A helical minibinder against 3-deoxy-manno-octulosonate cytidylyltransferase

The target is 3-deoxy-manno-octulosonate cytidylyltransferase from the PVC group of bacteria, an enzyme that activates the sugar Kdo for lipopolysaccharide synthesis.

Target sequence: MPPAAPRVLAVLPARFASTRFPGKPLADDTGKPLIRHVVERVAEARSVHRVVVATDDERIREAVGAFGAEAVMTGEHDNGTSRIAEAVDALEAGGGEPFDVVLNVQGDEPEVPAATIDALVMGLIARPDADMATLASVFEPGEDPANTNIVKLVADRRGFAMYFSRSLVPFDRDAERLGRRPGMTDPARGGGSHPGWTLPGPGPFKHPGLYAYRRAFLRTYASLPPAPLEETEKLEQLRVLEHGHRIAVVLAAAPHPGIDTPEQYDDFVKRWTAANPA

Starting binder, 74 residues: NKLLKKLKKKFKERVKEMKKGKDEEEVDEMYDMLMSALNDLEDYLDDNDLSEEEADELIERLENFIDDYLEKFR

In silico complex, binder last:
């Protein structure tokens, strides 16, 4: 019997509470709640078999149900991965079909291209020695790589993450001598200058907060204690690296930021309205 | 690996057929994604000393996923 094709579940963690933007998932200046935009975008990805919102808030569950999508209640969690692990356990306990790959798409990522989601899934499936995968993207014009709200990553020859940081990495020791701006891509060091390397150069690369996990790894993650670099950087994926597990990095486009602030939301509303005129 | 080379050829031919009447940019992006995945698996197989049976199982699992993906692609 040939092996069955892997099945893919997308889980969208969402919560109501937020310091910078309370009630963000339910903001509806487009005529649709923000969480609905994310659900619909993720459902466009051809590799995704099922989409579920995971939340600890009844208002979010009710809104998701009102537009005909699936939600599951979880307890309170300090990070999205732990919420997703609980949600998947609950779905399986209810007698649902098993999944081989679980996607984490934040409930505030309405503009990640469907092709980028598919590339992430495919990248994990192609890498049997990875426990999970995530994205690296080239910085857009006008973005500042030194911005500590943008996570950067560095990777090894095989495209496995070596570290994630809010600091600008890598350090370009020759930048001043060669007249390069720190953190900007150097054309002379562009793709192909290191034959056999998975990524086209040392970066910096921004790290959009989307992840693909092998289902079995979520059980492993649930048993991992919090780790010092994770806590210092406030980056949940560092727990994975600090416990010696591997994260494959997939290079793909992510041209727009996730929505963290009302200003970013207003910018999204403008882009959406322009693309969807009445 | 002979099976992997066969799959690369299979999917190159299938993508060429799909370009008829399709958005060329979308098909090119999809082609790049598929070849990247096949190359990644090839690198893994080159770096690890797997039995033929173990290698074939991994290749067939990826093939089955790509076949399922392409059935949904328009």
């Amino acid at each position: 019997m040939p092996p069955a094709a892997p099945r893919v579940l997308a889980v969208l963690p969402a919560r109501f509470a937020s310091t910078r933007f309370p009630g963000k998932p339910l903001a509806d200046d487009t005529g649709k709640p923000l969480i609905r935009h994310v659900v619909e975008r993720v459902a466009e990805a051809r590799s995704v078999h099922r989409v579920v919102v995971a939340t600890d808030d009844e208002r979010i569950r009710e809104a998701v149900g009102a537009f005909g999508a699936e939600a599951v209640m979880t307890g309170e969690h300090d990070n999205g991965t732990s919420r997703i692990a609980e949600a998947v356990d609950a779905l399986e306990a209810g007698g649902g079909e098993p999944f081989d790959v679980v996607l984490n798409v934040q409930g505030d990522e309405p503009e990640v291209p469907a092709a980028t989601i598919d590339a992430l899934v495919m990248g994990l499936i192609a890498r049997p020695d990875a426990d999970m995968a995530t994205l690296a993207s080239v910085f857009e014009p006008g973005e500042d790589p030194a911005n500590t709200n943008i996570v950067k990553l560095v990777a090894d020859r095989r495209g496995f993450a070596m570290y994630f940081s809010r600091s600008l990495v890598p350090f370009d020791r020759d930048a001043e001598r060669l007249g390069r701006r720190p953190g900007m891509t150097d054309p002379a060091r562009g793709g192909g200058s290191h034959p056999g390397w998975t990524l086209p150069g040392p970066g910096p690369f921004k790290h959009p907060g989307l992840y693909a996990y092998r289902r079995a790894f979520l059980r492993t993650y649930a048993s991992l204690p919090p780790a010092p670099l994770e806590e210092t950087e406030k980056l949940e994926q560092l727990r994975v690296l600090e416990h010696g597990h591997r994260i494959a990095v997939v290079l793909a486009a992510a041209p727009h930021p996730g929505i963290d602030t009302p200003e970013q939301y207003d910018d999204f509303v403008k882009r959406w309205t322009a693309a969807n005129p009445a | 690996n002979k099976l992997l080379k066969k799959l690369k050829k299979k999917f190159k031919e299938r993508v060429k057929e799909m370009k008829k009447g399709k958005d060329e940019e979308e098909v090119d992006e999809m082609y790049d994604m598929l070849m990247s995945a096949l190359n990644d698996l090839e690198d893994y197989l080159d770096d690890n000393d797997l039995s033929e049976e173990e290698a074939d199982e991994l290749i067939e699992r990826l093939e089955n996923f790509i076949d399922d993906y392409l059935e949904k692609f328009r």

The site comprises a target helix bearing Asp118, Met122 and Ile125, the following loop from Arg127 to Asp129, the proline-rich N-terminus, and loops around Arg46, Arg158 and His194. The binder faces it with helices 2 and 3. All structures and binding effects here are computational predictions, not measurements. Mutations are always in the binder, and each mutant is compared with the baseline, the best design so far.

1. D47E, R61T, N64S and F73M alter scattered contacts. The binder's Asp47 and Arg61 form salt bridges with target Arg158 and Asp100, Asn64 hydrogen-bonds to the backbone of target Pro3, and Phe73 rests on target Arg46. Predicted binding is about the same, and the baseline stands. Both bridges disappear, while Ser64 keeps the hydrogen bond and Met73 the packing. The bridges may be worth little, as is common when water competes for the charges.

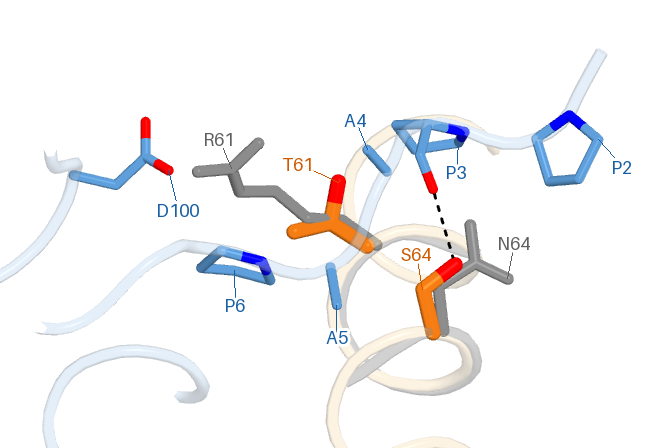
N64S and R61T near target Pro3, Pro6 and Asp100, with old side chains gray, new ones orange and target residues blue. Each close-up shows one of several predicted models, with close polar atoms joined by dashes; some don't hold up in repeat predictions, and the text doesn't count them.

2. L58T replaces a helix 3 leucine that lies against target Pro128. Computed binding goes down sharply. Thr58 touches target Ala126 and Pro128, but helix 2 contacts rearrange: binder Leu41 leaves Pro128 and Asp47 loses its salt bridge. Leucine's larger nonpolar side chain probably helps seat both helices on this loop.

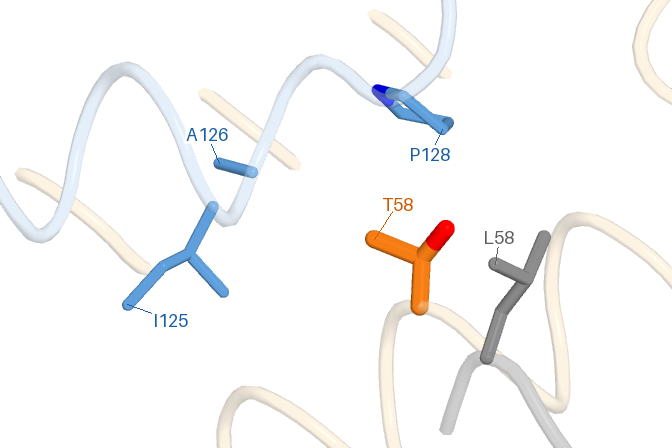
L58T beside target Ile125, Ala126 and Pro128.

3. L62M, I66Q, K72T and R74Y come together. Binder Leu62 grazes the target helix and Ile66 contacts its Met122, while Lys72 hydrogen-bonds to target Arg46 and Arg74 just brushes it. The modelled interaction gets much weaker. Met62 gains packing, Thr72 loses the bond to the Arg46 backbone, and Tyr74 finds no steady partner. Placing polar Gln66 against methionine may also cost, but the effects cannot be separated.

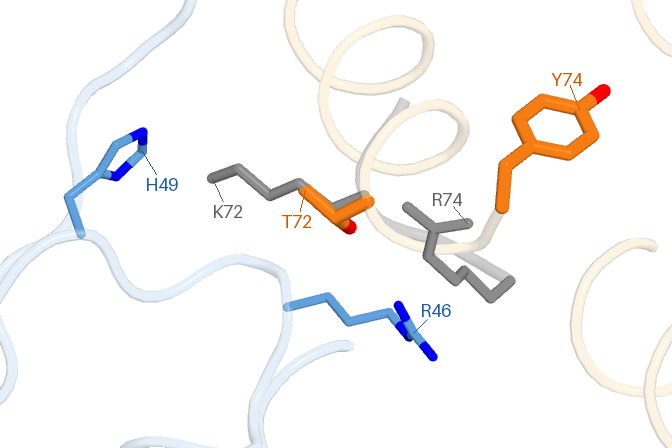
K72T and R74Y with target Arg46 and His49.

4. E26Y, Y44W, D68E and Y69D involve both helices. Binder Tyr44 covers target Pro128 and Asp129, and Tyr69 lies on target Arg46 and Asp118. Asp68 only skims target Ala5 and His49, and Glu26 has no lasting contact. The set is predicted to destabilize the complex severely, and no reliable binding mode emerges. A carboxylate at 69 could repel target Asp118, though this is only one possible cause.

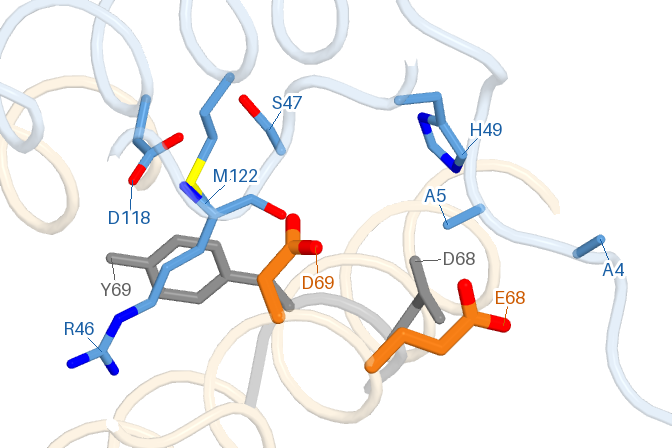
Y69D and D68E with target Ala5, Arg46, His49 and Asp118.

5. E29R, L41M, Y44K and F65W include the binder's Phe65, which nestles among target Pro6, Val8, Ser47, Val121, Met122 and Ile125. Leu41 and Tyr44 meet target Pro128, whereas Glu29 is free. Predicted binding is far weaker, with no dependable placement of the binder. Tryptophan may overfill the hydrophobic pocket, and lysine lacks a ring to stack on proline.

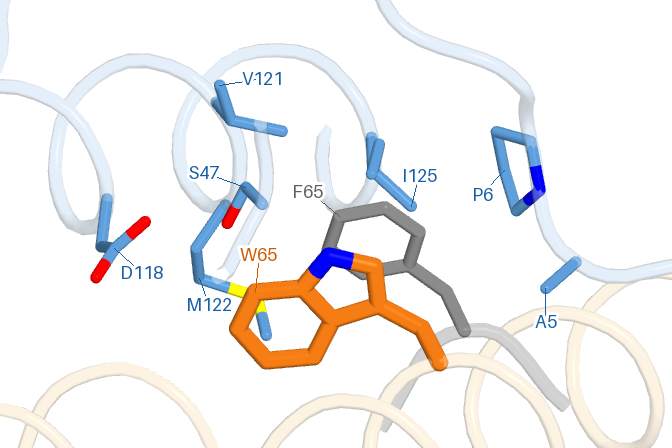
F65W with target Pro6, Val121, Met122 and Ile125.

6. L41V, Y44F, N64E and F65M change the same pocket residue, both helix 2 partners of target Pro128, and the asparagine bonded to target Pro3. They are expected to reduce affinity greatly. Binder Phe44 retains the tyrosine's contacts, but Val41 shifts to target Ala126 and Glu64 loses the hydrogen bond. Met65 no longer reaches target Val8, Ser47 or Val121, so an underfilled pocket is a plausible contributor.

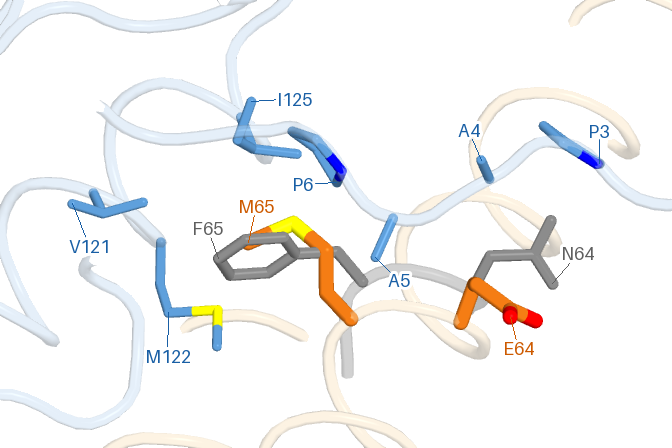
F65M and N64E with target Pro3, Pro6, Val121, Met122 and Ile125.

7. Y69I removes the ring that lies on target Arg46 and Asp118. Computed binding hardly moves, and the mutation is not kept. Binder Ile69 contacts target Arg46 and Ser47, suggesting that nonpolar bulk suffices here without an aromatic ring.

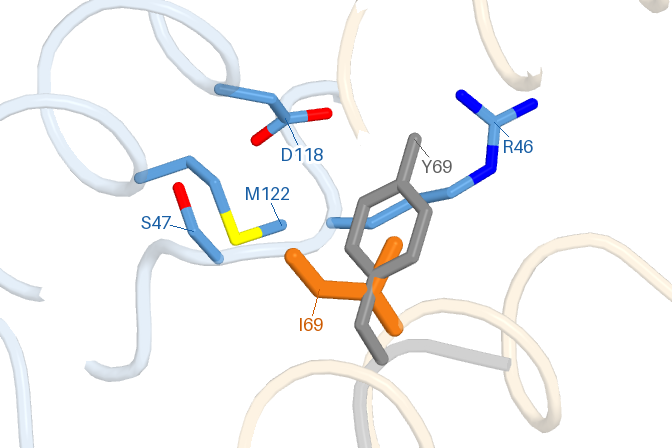
Y69I with target Arg46, Ser47, Asp118 and Met122.

8. L41F, D43E, L58N and F73V replace both leucines on target Pro128, an aspartate at the fringe of target Arg158, and the phenylalanine on target Arg46. The modelled interaction gets weaker. Binder Asn58 scarcely reaches Pro128, again pointing to a need for leucine. Phe41 spans target Ala126 and Pro128, and Glu43 pairs with target Arg157, gains that may explain why the loss is milder than with L58T.

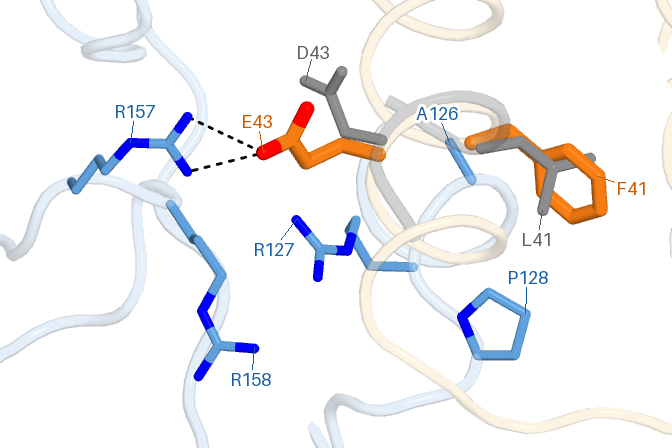
L41F and D43E with target Ala126, Pro128, Arg157 and Arg158.

9. N64F, Y69K, F73V and R74N affect the binder's hydrogen bond to target Pro3 and a cluster of residues around target Arg46. Computed binding goes down steeply, and the binder cannot be placed with confidence. Phenylalanine has no side-chain hydrogen-bond donor, and Lys69 would bring positive charge close to Arg46. Either could contribute.

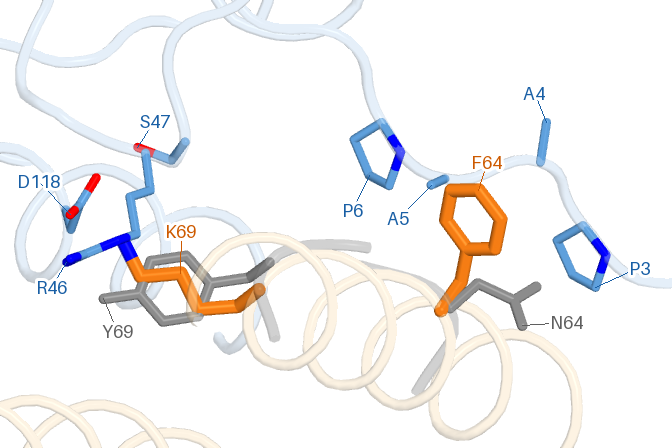
Y69K and N64F, laid onto the earlier design's pose, with target Pro3, Ala5, Arg46 and Asp118.

10. D68E, now alone, lengthens a side chain that only skims target Ala5 and His49. Predicted binding is stronger, and this mutant becomes the baseline. Binder Glu68 hydrogen-bonds to His49, presumably because the extra methylene brings its carboxylate within reach. The loss in mutant 4 therefore probably came from the accompanying mutations.

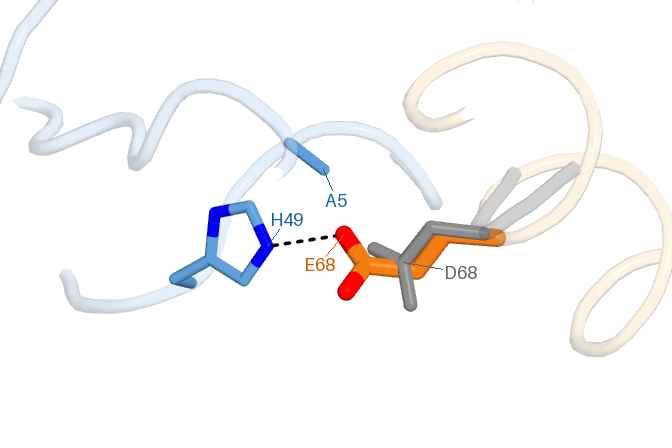
D68E beside target Ala5 and His49.

11. M33I, D40T, E60Q and F73W are made on the new baseline. Binder Met33 lies on target Asp118, Ala119 and Met122, Asp40 pairs with target Arg127, and Glu60 and Phe73 touch target Pro3 and Arg46, respectively. The combination is expected to enhance affinity, and all four are carried forward. Ile33 reaches target Ala115, while Thr40 trades the salt bridge for packing on target Ala126 and Arg127 and a hydrogen bond to the backbone of target Gly196. Gln60 and Trp73 keep the old partners. Binder Glu29 and Leu34 also join the interface, suggesting a closer fit of helix 2, although no single mutation can be credited.

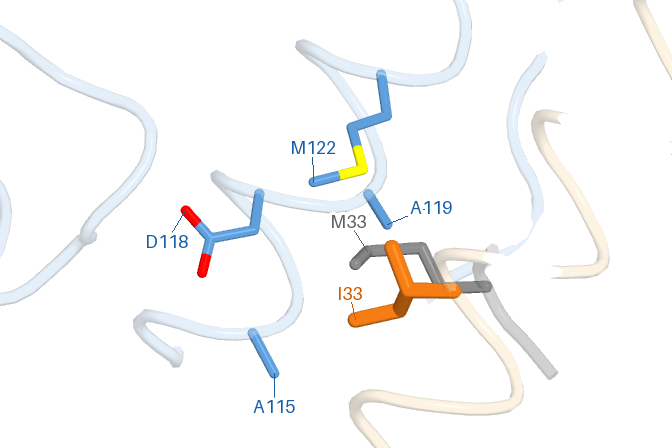
M33I with target Ala115, Asp118, Ala119 and Met122.

12. T40F, Y44I, D47T and R74Y change the threonine bonded to target Gly196, the tyrosine on target Pro128 and Asp129, the aspartate now engaging target Arg158 and His194, and a free terminal arginine. The modelled interaction becomes far weaker. Binder Phe40 spreads onto target His194 and Trp197 without the hydrogen bond, Ile44 loses Asp129, and Thr47 and Tyr74 have no stable contacts. Added bulk apparently cannot make up for these losses.

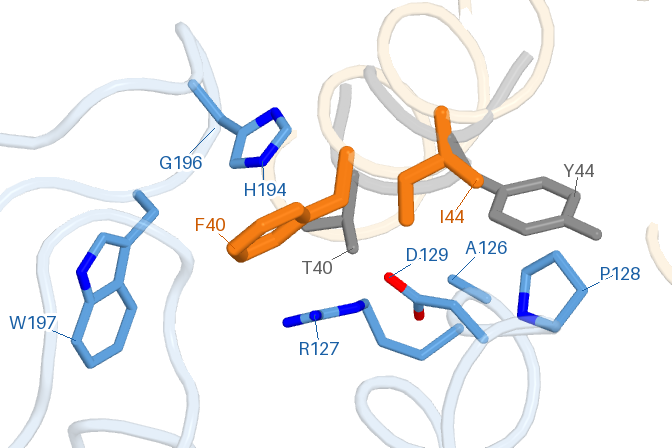
T40F and Y44I with target Arg127, Pro128, Asp129, His194, Gly196 and Trp197.

13. A37W enlarges a helix 2 alanine that sits against target Met122. It is predicted to destabilize the complex strongly. Binder Trp37 touches target Ala119, Met122, Gly123, Ala126 and Val250, yet Glu29 and Ile33 lose target Ala115, and Ile33 also leaves Ala119. The indole probably wedges the helices apart, so its own extensive contacts are misleading.

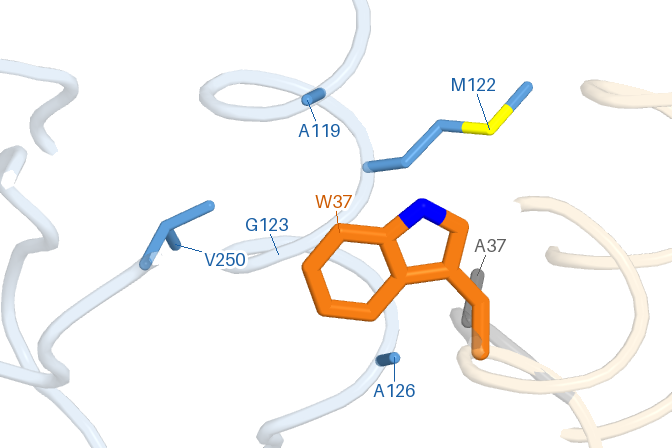
A37W with target Ala119, Met122, Gly123, Ala126 and Val250.

14. N39L, D43N, Y44K and F65M are combined. Binder Asn39 grazes target Gly196, Asp43 bonds to that glycine's backbone, Tyr44 covers target Pro128, and Phe65 fills the pocket. Predicted binding is much weaker, and the binder's position is uncertain. Y44K and F65M each appeared in earlier large losses, which makes them suspects, though neither is tested alone.

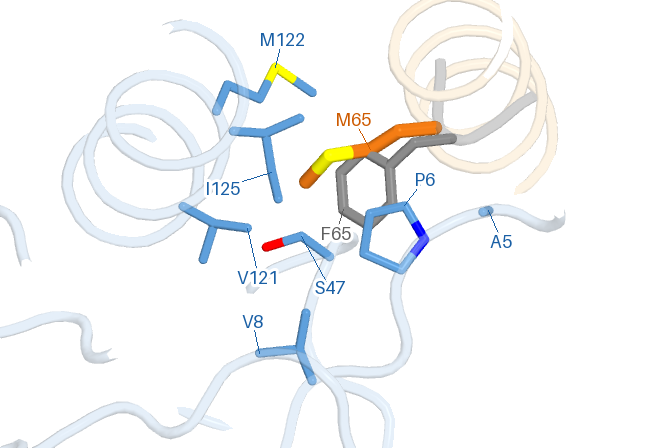
F65M with target Pro6, Val8, Ser47, Val121, Met122 and Ile125.

15. K72R exchanges a lysine that rests on target Arg46 and hydrogen-bonds to its backbone. Computed binding is essentially unchanged, so the baseline is retained. Binder Arg72 also bonds to the backbone of target Val48, without evident benefit. Either long basic side chain seems to suit this loop.

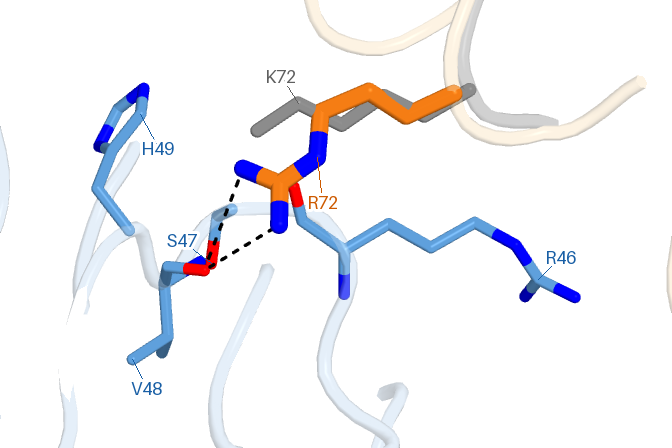
K72R with target Arg46, Ser47, Val48 and His49.

The best design is mutant 11, which carries M33I, D40T, E60Q, D68E and F73W. It is predicted to bind more strongly than the start, with a confidently modelled interface.

Final binder: NKLLKKLKKKFKERVKEMKKGKDEEEVDEMYDILMSALNTLEDYLDDNDLSEEEADELIQRLENFIDEYLEKWR

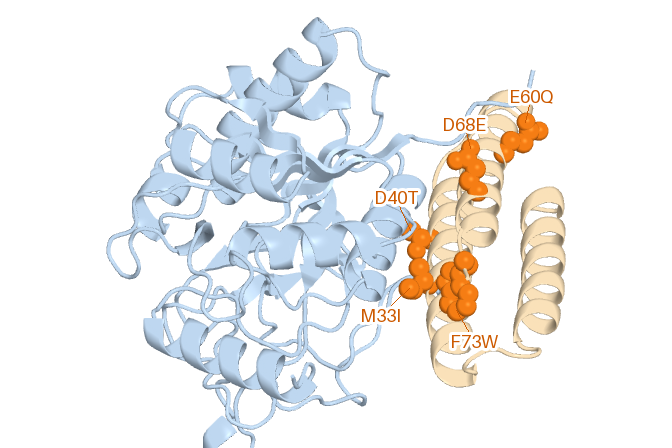
The final complex, with the target pale blue, the binder pale orange and side chains that differ from the start as orange spheres.

The predictions favor a binder that fits closely along the target's Met122 helix and the Pro128 loop. Single mutations argue for a small residue at binder position 37 and leucine at 58. Phe65 in the hydrophobic pocket and Tyr44 over Pro128 also appear central, although every replacement came with other mutations. Position 69 accepts tyrosine or isoleucine, and 72 lysine or arginine. Glutamate is preferred to aspartate at 68, even though the final model shows it against target Ala5 without the His49 bond. Ile33, Thr40, Gln60 and Trp73 are favored as a group. The models caution against bulk at 37, short polar residues at 58 and, less certainly, charge at 69 or a change of size at 65.